# Design review: a nanobody against a GreA/GreB C-terminal domain protein

The target was a transcription elongation factor GreA/GreB C-terminal domain-containing protein from candidate-phyla bacteria.

Target sequence: MNQKVQTKNNSNSTIKIGIPFTCKNSLGKNYTFTIVPEKDSDIYHNKISAYSALGKAILDKSIGEKTKVEAPGGKYEVKILKILNRYG

Starting nanobody, numbered sequentially along the chain: EVQLVESGGGLVQPGGSLRLSCTTSTSIFSDFVMGWYRQAPGKQRELVASILSERRINYADSMKGRFTISRDNARNTVFLEMNNLTTEDTAVYYCNALYKFPLVPSKNYWGQGTQVTVSS

Predicted complex (target, then binder):
Amino acid sequence: MNQKVQTKNNSNSTIKIGIPFTCKNSLGKNYTFTIVPEKDSDIYHNKISAYSALGKAILDKSIGEKTKVEAPGGKYEVKILKILNRYG
Amino acid sequence: EVQLVESGGGLVQPGGSLRLSCTTSTSIFSDFVMGWYRQAPGKQRELVASILSERRINYADSMKGRFTISRDNARNTVFLEMNNLTTEDTAVYYCNALYKFPLVPSKNYWGQGTQVTVSS
Repeated sequence: MNQKVQTKNNSNSTIKIGIPFTCKNSLGKNYTFTIVPEKDSDIYHNKISAYSALGKAILDKSIGEKTKVEAPGGKYEVKILKILNRYG
Repeated sequence: EVQLVESGGGLVQPGGSLRLSCTTSTSIFSDFVMGWYRQAPGKQRELVASILSERRINYADSMKGRFTISRDNARNTVFLEMNNLTTEDTAVYYCNALYKFPLVPSKNYWGQGTQVTVSS
């Protein structure tokens, strides 16, 4: 029996650098991002820096939390849906 | 509100070089695709170069090998080094910052422009 890389406790887990997460905006669209070091940032592959507007707002947040993101052109809200590991 | 301030334009002889700078007023500079555009009188504004990171740089074909875009995220600054200038490079050069994330509509910000004149 394969032992799954444990992502259980996603409701208690927090967003960490290197671990993909899924979130949605107030319009309901789902997106998956990974927080990475700034030199590796690449929005075209959904890799965001911890210093980005989204990264600053969402780092260390838990599944189910909502947070406001202050971005150019206005503020928007995101909700954390899922914290994924690379093998889940 | 993002503010963009260009500097470094001026008069230069053909074959000369010039370095443009553009400084921004944002704490999230690394989120932006930074770019340089130019507009000669009576012509449409055209892309010169854009940069997200050292691995994501785009140049217009006509600028190949003569122009180099770079950025310094610690100083919120994007640069354009222009070499081997000709009279055809005379234009107003505009700094652009594009905020493009899938969660929100994209947003462009433009500087006021800096004049580059190549004349003997």

All structures and binding effects here were computed, not measured, and may be mistaken.

## 1. E54D

Predicted binding to the target was reduced after E54D, and the starting design remained the baseline. Glu54, in the binder's CDR2, had made no lasting contact with the target, and the variant could not be placed reliably. Aspartate kept the charge on a shorter side chain, and the contacts did not explain the loss.

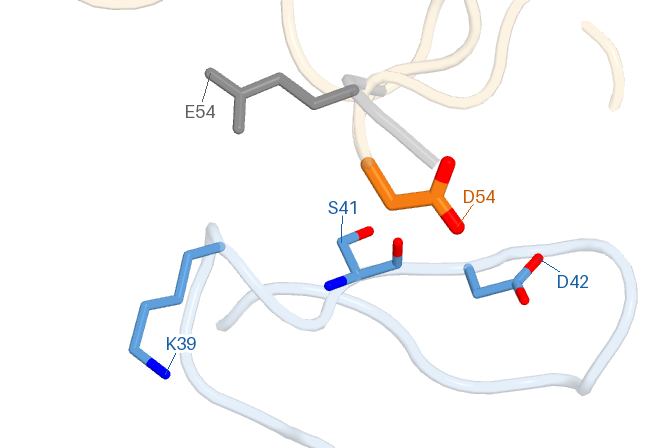
E54D laid onto the baseline pose, with the old side chain gray, the new one orange, and target Lys39, Ser41 and Asp42 blue. The close-ups each come from a single predicted structure, whose polar contacts are dashed; a bond that most other predictions lack is treated as absent in the text.

## 2. L103F

The L103F variant showed enhanced binding in the model and became the baseline. Leu103 in CDR3 had rested against target Asn25, Tyr31, Phe33, Leu54 and Tyr76. Phenylalanine gave up Leu54, kept the others and reached target Cys23 and Val78, suggesting that its ring better filled this largely hydrophobic pocket among the strands.

Elsewhere, binder Ser27 and Ser30 gained hydrogen bonds to target Lys56 and Ser49, respectively. Binder Phe101 exchanged target Ile48 for Tyr76, and binder Pro102 lost its backbone hydrogen bond to target Tyr31.

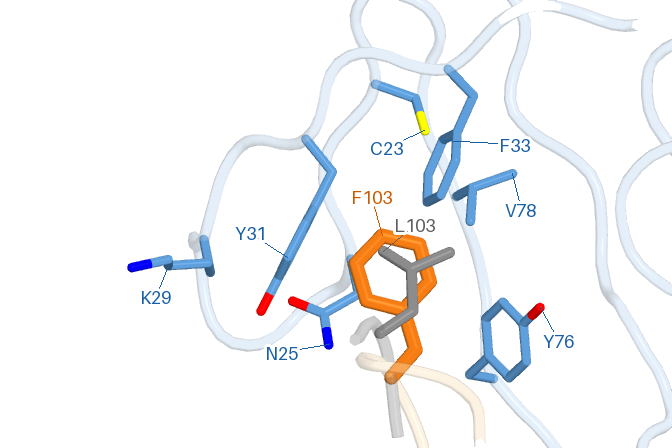
L103F among target Cys23, Asn25, Tyr31, Phe33, Tyr76 and Val78.

## 3. F101L and F103N

The model indicated that F101L with F103N greatly weakened the interface, and neither was kept. Binder Phe101 had lain against target Phe33, Ile43, Leu54 and Tyr76, beside the pocket holding binder Phe103. With both rings gone, no dependable pose emerged. A polar amide probably suited that pocket poorly, although its effect could not be separated from the leucine's.

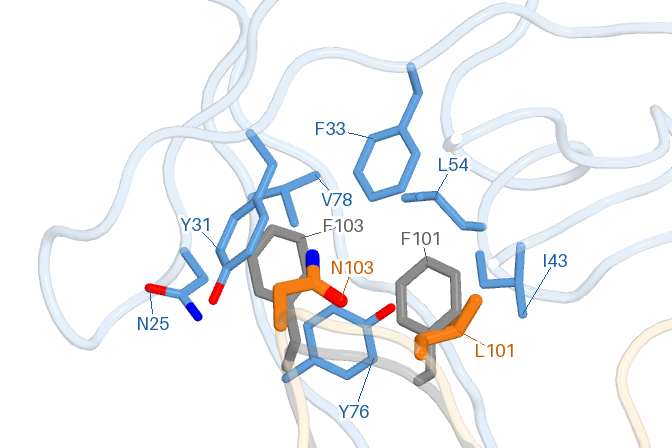
F101L and F103N with target Tyr31, Phe33, Ile43, Leu54 and Tyr76.

## 4. D31N

Against the baseline, D31N was predicted to leave the nanobody a far poorer binder, and it was dropped. Asp31 in CDR1 had touched target Ser52 and hydrogen-bonded to the backbone of target Ala53, at the start of a helix. The variant had no trustworthy placement. Since asparagine nearly preserved the shape, the likely loss was the negative charge, which suits the exposed backbone NH groups at a helix's amino end.

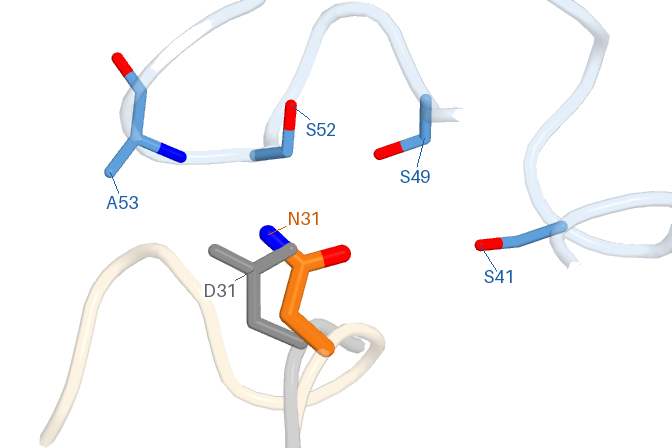
D31N laid onto the baseline pose beside target Ser41, Ser49, Ser52 and Ala53.

## 5. D31K

D31K made the nanobody bind much worse in the prediction, so Asp31 stayed. The aspartate's contacts with target Ser52 and Ala53 gave way to an uncertain pose. Lysine's long, positive side chain could not accept a hydrogen bond and was presumably mismatched with the end of the helix.

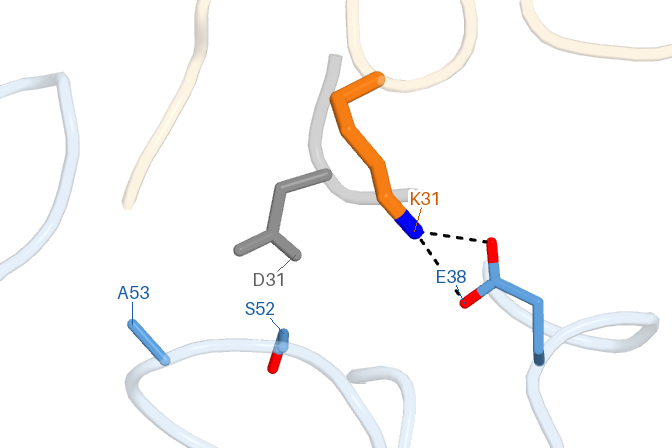
D31K near target Glu38, Ser52 and Ala53.

## 6. Y99P and F101I

With Y99P and F101I, the binder's computed hold on the target was far looser, and the baseline stood. Tyr99 in CDR3 had leaned on target Ala71 and Pro72, while binder Phe101 had covered the patch around target Ile43. The variant was not docked convincingly. Proline may have distorted the loop, and either missing ring may have cost packing.

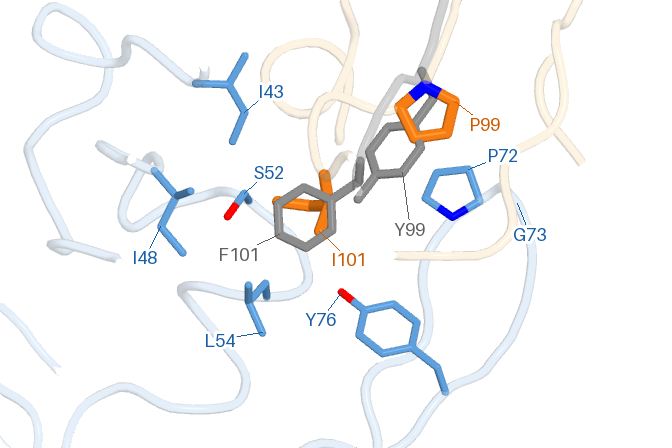
Y99P and F101I with target Ile43, Leu54, Pro72, Gly73 and Tyr76.

## 7. F101L and Y109W

Modelled binding fell after F101L and Y109W, and both were set aside. Tyr109 in CDR3 had met target Pro72, and binder Phe101 had reached target Phe33, Ile43, Leu54 and Tyr76. The new contacts were too uncertain to read. Leucine may have fitted that patch less well, or tryptophan may have crowded the proline.

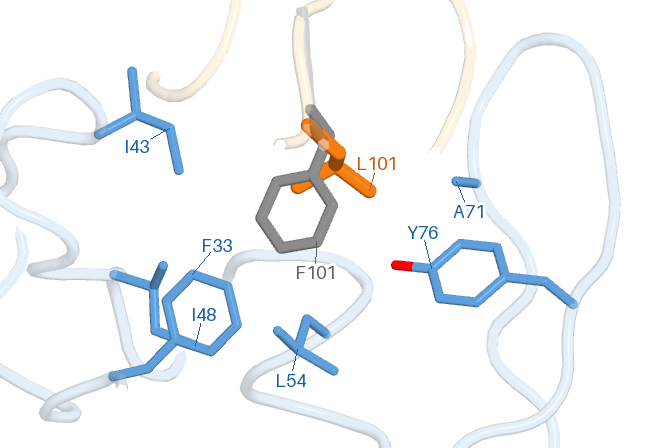
F101L among target Phe33, Ile43, Ile48, Leu54 and Tyr76.

## 8. R56Y

In the R56Y variant, predicted binding was roughly preserved, and the baseline kept arginine. Arg56 in CDR2 had formed a salt bridge with target Asp42 and lain against both it and Tyr44. Tyrosine retained only the packing against Asp42. The salt bridge therefore seemed to add little overall, as is common where water competes for surface charges.

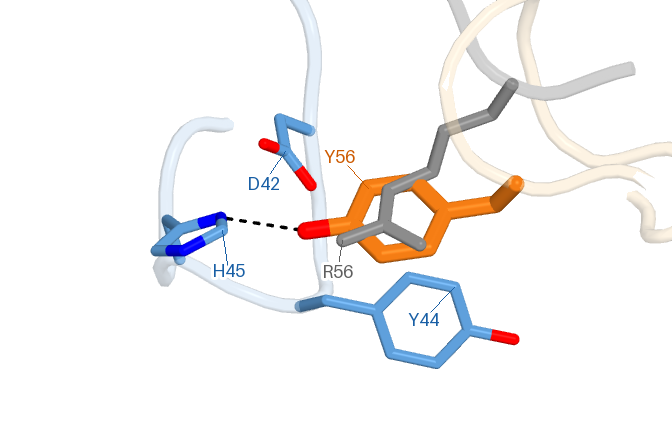
R56Y beside target Asp42, Tyr44 and His45.

## 9. S30T

According to the model, S30T left the interface about as strong as before, and it was not adopted. Ser30 in CDR1 had hydrogen-bonded to target Glu38 and Ser49. Threonine still touched Glu38 but made neither bond, while binder Phe103 picked up target Lys24. Those bonds were apparently either minor or offset by packing.

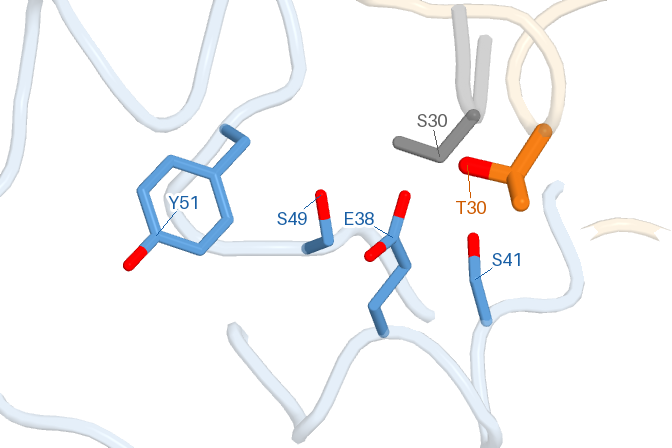
S30T with target Glu38, Ser41, Ser49 and Tyr51.

## 10. D31L

Relative to the baseline, D31L was expected to give a much poorer binder, and it was discarded. Leucine's side chain could not replace the hydrogen bond from binder Asp31 to target Ala53, and no reliable complex was obtained. Amide, cationic and hydrophobic replacements had now all fared badly, pointing to a need for the carboxylate itself.

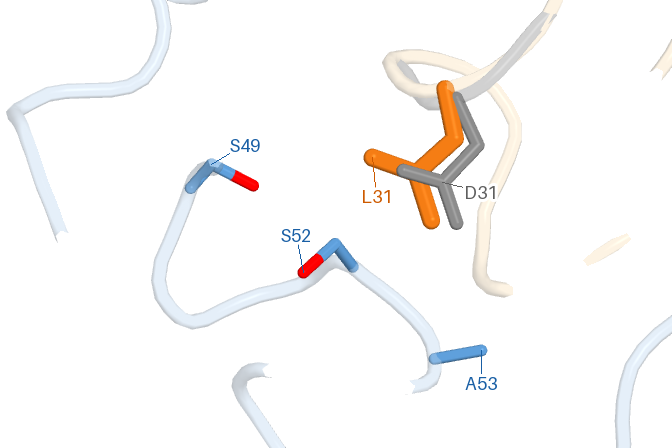
D31L laid onto the baseline pose near target Ser49, Ser52 and Ala53.

## 11. S53T

S53T made the nanobody bind much the same in the model, and serine was retained. Ser53 in CDR2 had only grazed target Ser41, and threonine brushed both that residue and Lys39. Binder Phe103 gained target Lys24, but the hydrogen bonds from binder Ser30 to target Ser49 and from the binder's Ser27 backbone to target Lys56 disappeared. Framework Asn73 also left target Glu38. The added methyl group seemed tolerated without offering a net benefit.

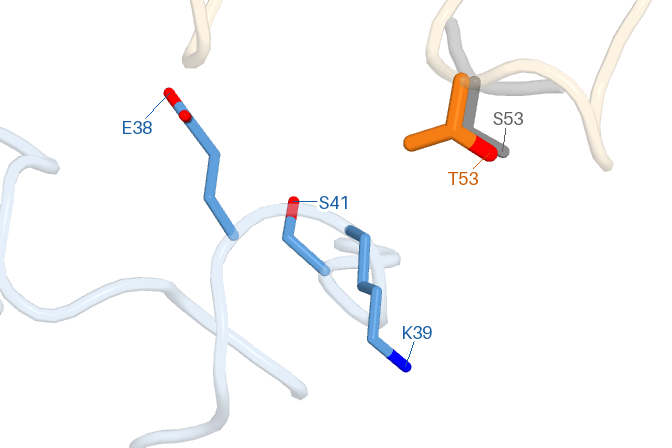
S53T beside target Glu38, Lys39 and Ser41.

## 12. Y99F and F103G

Y99F with F103G loosened the binder's predicted grip, and the pair was not carried forward. Phenylalanine preserved the ring that binder Tyr99 had set against target Ala71 and Pro72, whereas glycine removed the whole side chain from the pocket around target Tyr31 and Val78. The variant's position was unresolved. An emptied pocket was the likelier cause, but neither substitution was tested alone.

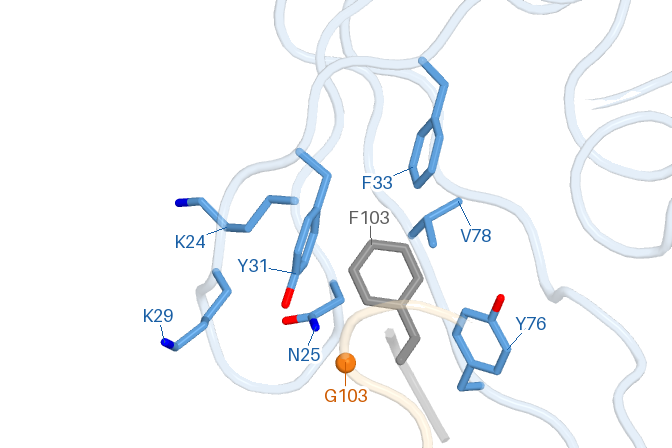
F103G with target Asn25, Tyr31, Phe33, Tyr76 and Val78.

## 13. S27D and F101H

Computed binding improved after S27D and F101H, and this variant became the baseline. In CDR1, Asp27 turned the serine's side-chain hydrogen bond to target Lys56 into a salt bridge and kept the backbone bond. In CDR3, His101 stayed against target Phe33 and Ile43 but no longer reached Leu54 or Tyr76.

Binder Leu52, Lys100 and Phe103 gained contacts with target Asp42, Tyr44 and Lys24, respectively, while binder Ser30 lost its hydrogen bond to target Glu38. The charge pair plausibly helped while histidine preserved a flat ring, but the credit could not be divided.

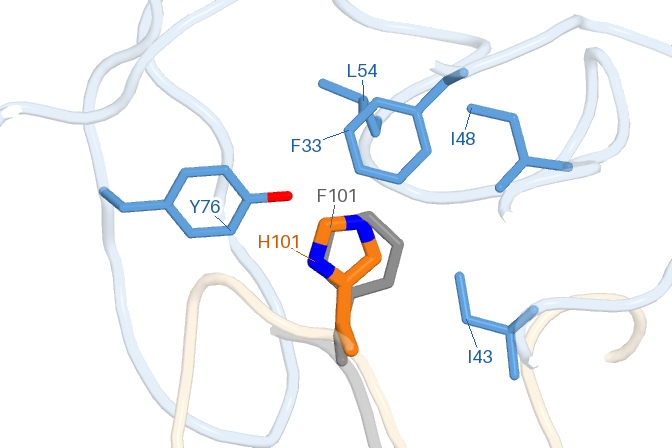
F101H among target Phe33, Ile43, Ile48, Leu54 and Tyr76.

## 14. S53E and R55H

The variant carrying S53E and R55H showed sharply diminished binding in the prediction and was dropped. In this baseline, binder Ser53 sat against target Lys39 and Ser41 and hydrogen-bonded to the latter's backbone, while binder Arg55 lay on target Asp40. The variant found no convincing pose. Adding an acid and removing a positive charge near target Asp40 and Asp42 may have caused repulsion, and glutamate may also have been too long.

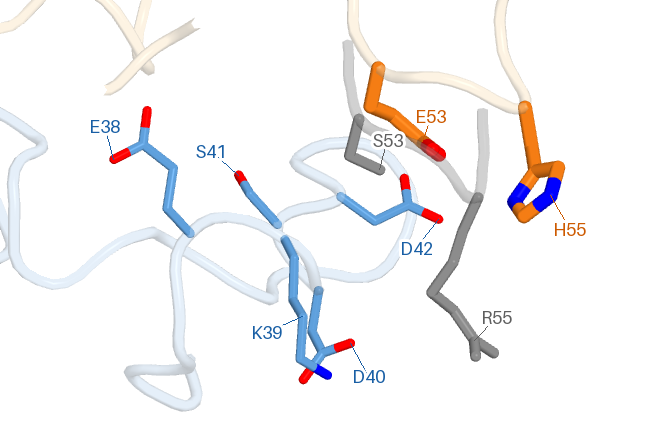
S53E and R55H facing target Glu38, Lys39, Asp40, Ser41 and Asp42.

## 15. S53N and P102L

The model had S53N with P102L weakening the interface severely, so the baseline was unchanged. Pro102 in CDR3 had nestled against target Tyr31, Phe33 and Ile43, and binder Ser53 had bonded to the backbone of target Ser41. Neither replacement could be located with confidence. Losing proline may have relaxed the turn presenting binder Phe103, though asparagine could also have contributed.

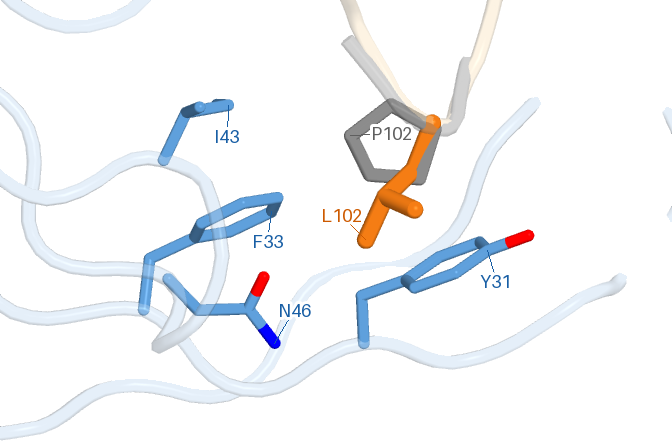
P102L beside target Tyr31, Phe33, Ile43 and Asn46.

## 16. F103W

Compared with the baseline, F103W was predicted to yield a poorer binder, and Phe103 stayed. Tryptophan occupied the same pocket, keeping all of phenylalanine's partners except target Lys29. However, binder His101 and Pro102 both lost target Phe33, and His101 gained target Tyr76. The larger ring seemed to fit only by displacing its neighbours in the loop.

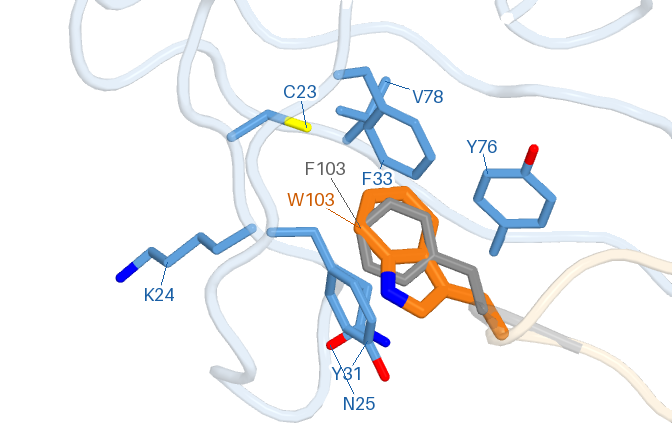
F103W among target Cys23, Asn25, Tyr31, Phe33, Tyr76 and Val78.

## 17. L52V and K107R

Together, L52V and K107R made the nanobody bind better in the model, and both entered the baseline. Leu52 in CDR2 had contacted target Ser41 and Asp42, whereas valine settled against target Tyr44. Lys107 in CDR3 had rested on target Pro72, while arginine only skimmed Pro72 and Gly73. An aromatic ring may have been a better partner for a hydrocarbon side chain, but the pairing left the source of the gain open.

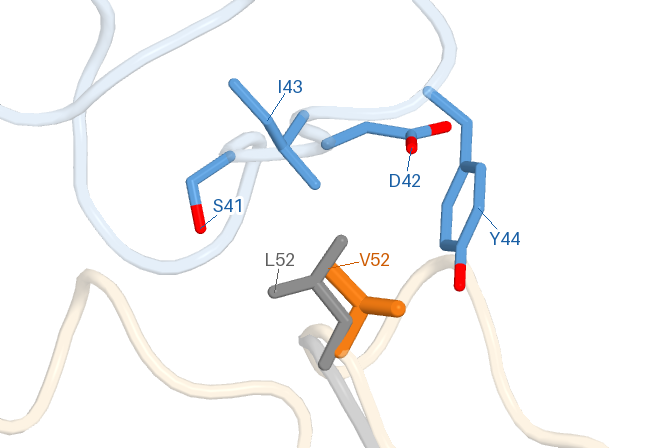
L52V with target Ser41, Asp42, Ile43 and Tyr44.

## 18. V52Y

The predicted effect of V52Y was a looser hold on the target, and valine was kept. Binder Val52 had touched target Tyr44, but tyrosine lay along target Ser41, Asp42 and Ile43 instead. Next door, binder Ser53 lost its hydrogen bond to the backbone of target Lys39. The extra bulk probably disturbed the close approach of CDR2.

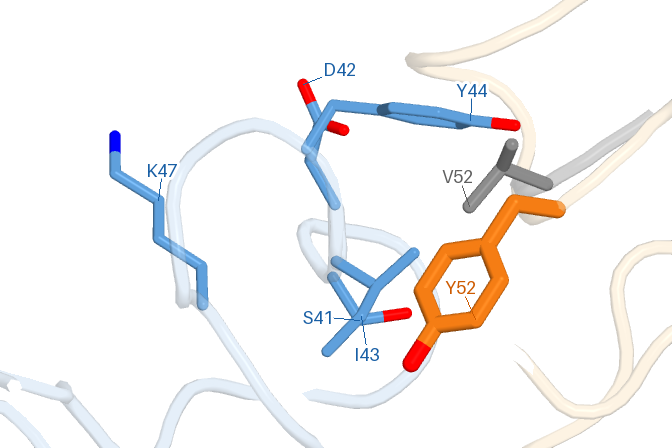
V52Y beside target Ser41, Asp42, Ile43, Tyr44 and Lys47.

## 19. S53N and Y99Q

Predicted binding dropped steeply after S53N and Y99Q, and neither was retained. Binder Asn53 kept serine's hydrogen bond to the backbone of target Ser41 but not the one to Lys39. Binder Gln99 still met target Pro72 and bonded to the backbone of Gly73, but lost Ala71.

Binder Phe32 also left target Pro72, and binder Asp27 lost its backbone bond to target Lys56. In exchange, binder Val2 reached target Pro72, binder Val52 and Arg56 packed against target Asp42, and binder Arg55 no longer sat near the like charge of target Lys39. Thinner aromatic packing around Pro72 may have outweighed these gains, although S53N, present in two badly faring variants, remained a suspect.

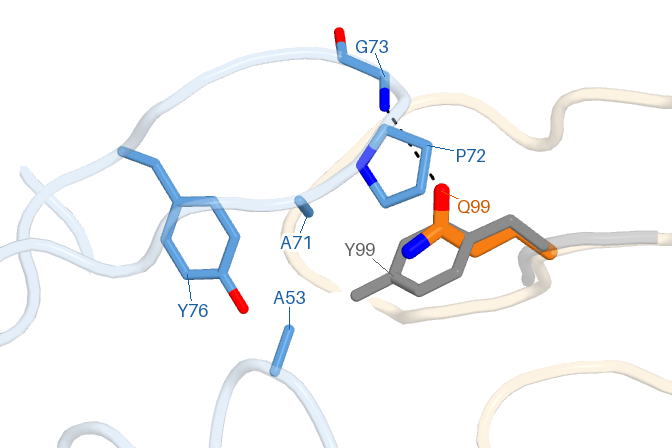
Y99Q with target Ala53, Ala71, Pro72, Gly73 and Tyr76.

## The resulting design

The best design was variant 17, which carried S27D, L52V, F101H, L103F and K107R. It was predicted to bind far better than the starting nanobody, with moderate confidence in the modelled interface.

Final sequence: EVQLVESGGGLVQPGGSLRLSCTTSTDIFSDFVMGWYRQAPGKQRELVASIVSERRINYADSMKGRFTISRDNARNTVFLEMNNLTTEDTAVYYCNALYKHPFVPSRNYWGQGTQVTVSS

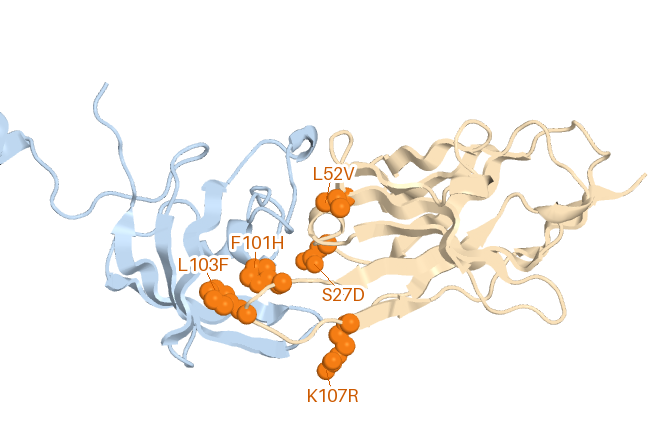
The whole final complex, with the target pale blue, the binder pale orange and the side chains that differ from the start as orange spheres.

## What the predictions favored

The clearest preferences lay at binder positions 31 and 103. The predictions favored Asp31 against the helix beginning at target Ala53, where asparagine, lysine and leucine were all very costly. In the pocket lined by target Cys23, Tyr31, Phe33, Tyr76 and Val78, they favored Phe103 over both the smaller leucine and the larger tryptophan.

Evidence for the rest of CDR3 came from paired substitutions and was less certain. It supported binder Tyr99 against target Ala71 and Pro72, proline at 102 and a flat ring, histidine or phenylalanine, at 101. Binder Asp27, opposite target Lys56, and binder Arg107 each belonged to a favorable pair.

In CDR2, the predictions favored compact side chains, with valine at 52 against target Tyr44 and serine or threonine at 53. Binder positions 30 and 56 each tolerated the one replacement tried. The changes to avoid, by these predictions, were losing the carboxylate at 31, overfilling or emptying the pocket at 103, adding a bulky ring at 52 and, more tentatively, stripping rings from CDR3 or making CDR2 more acidic near target Asp40 and Asp42.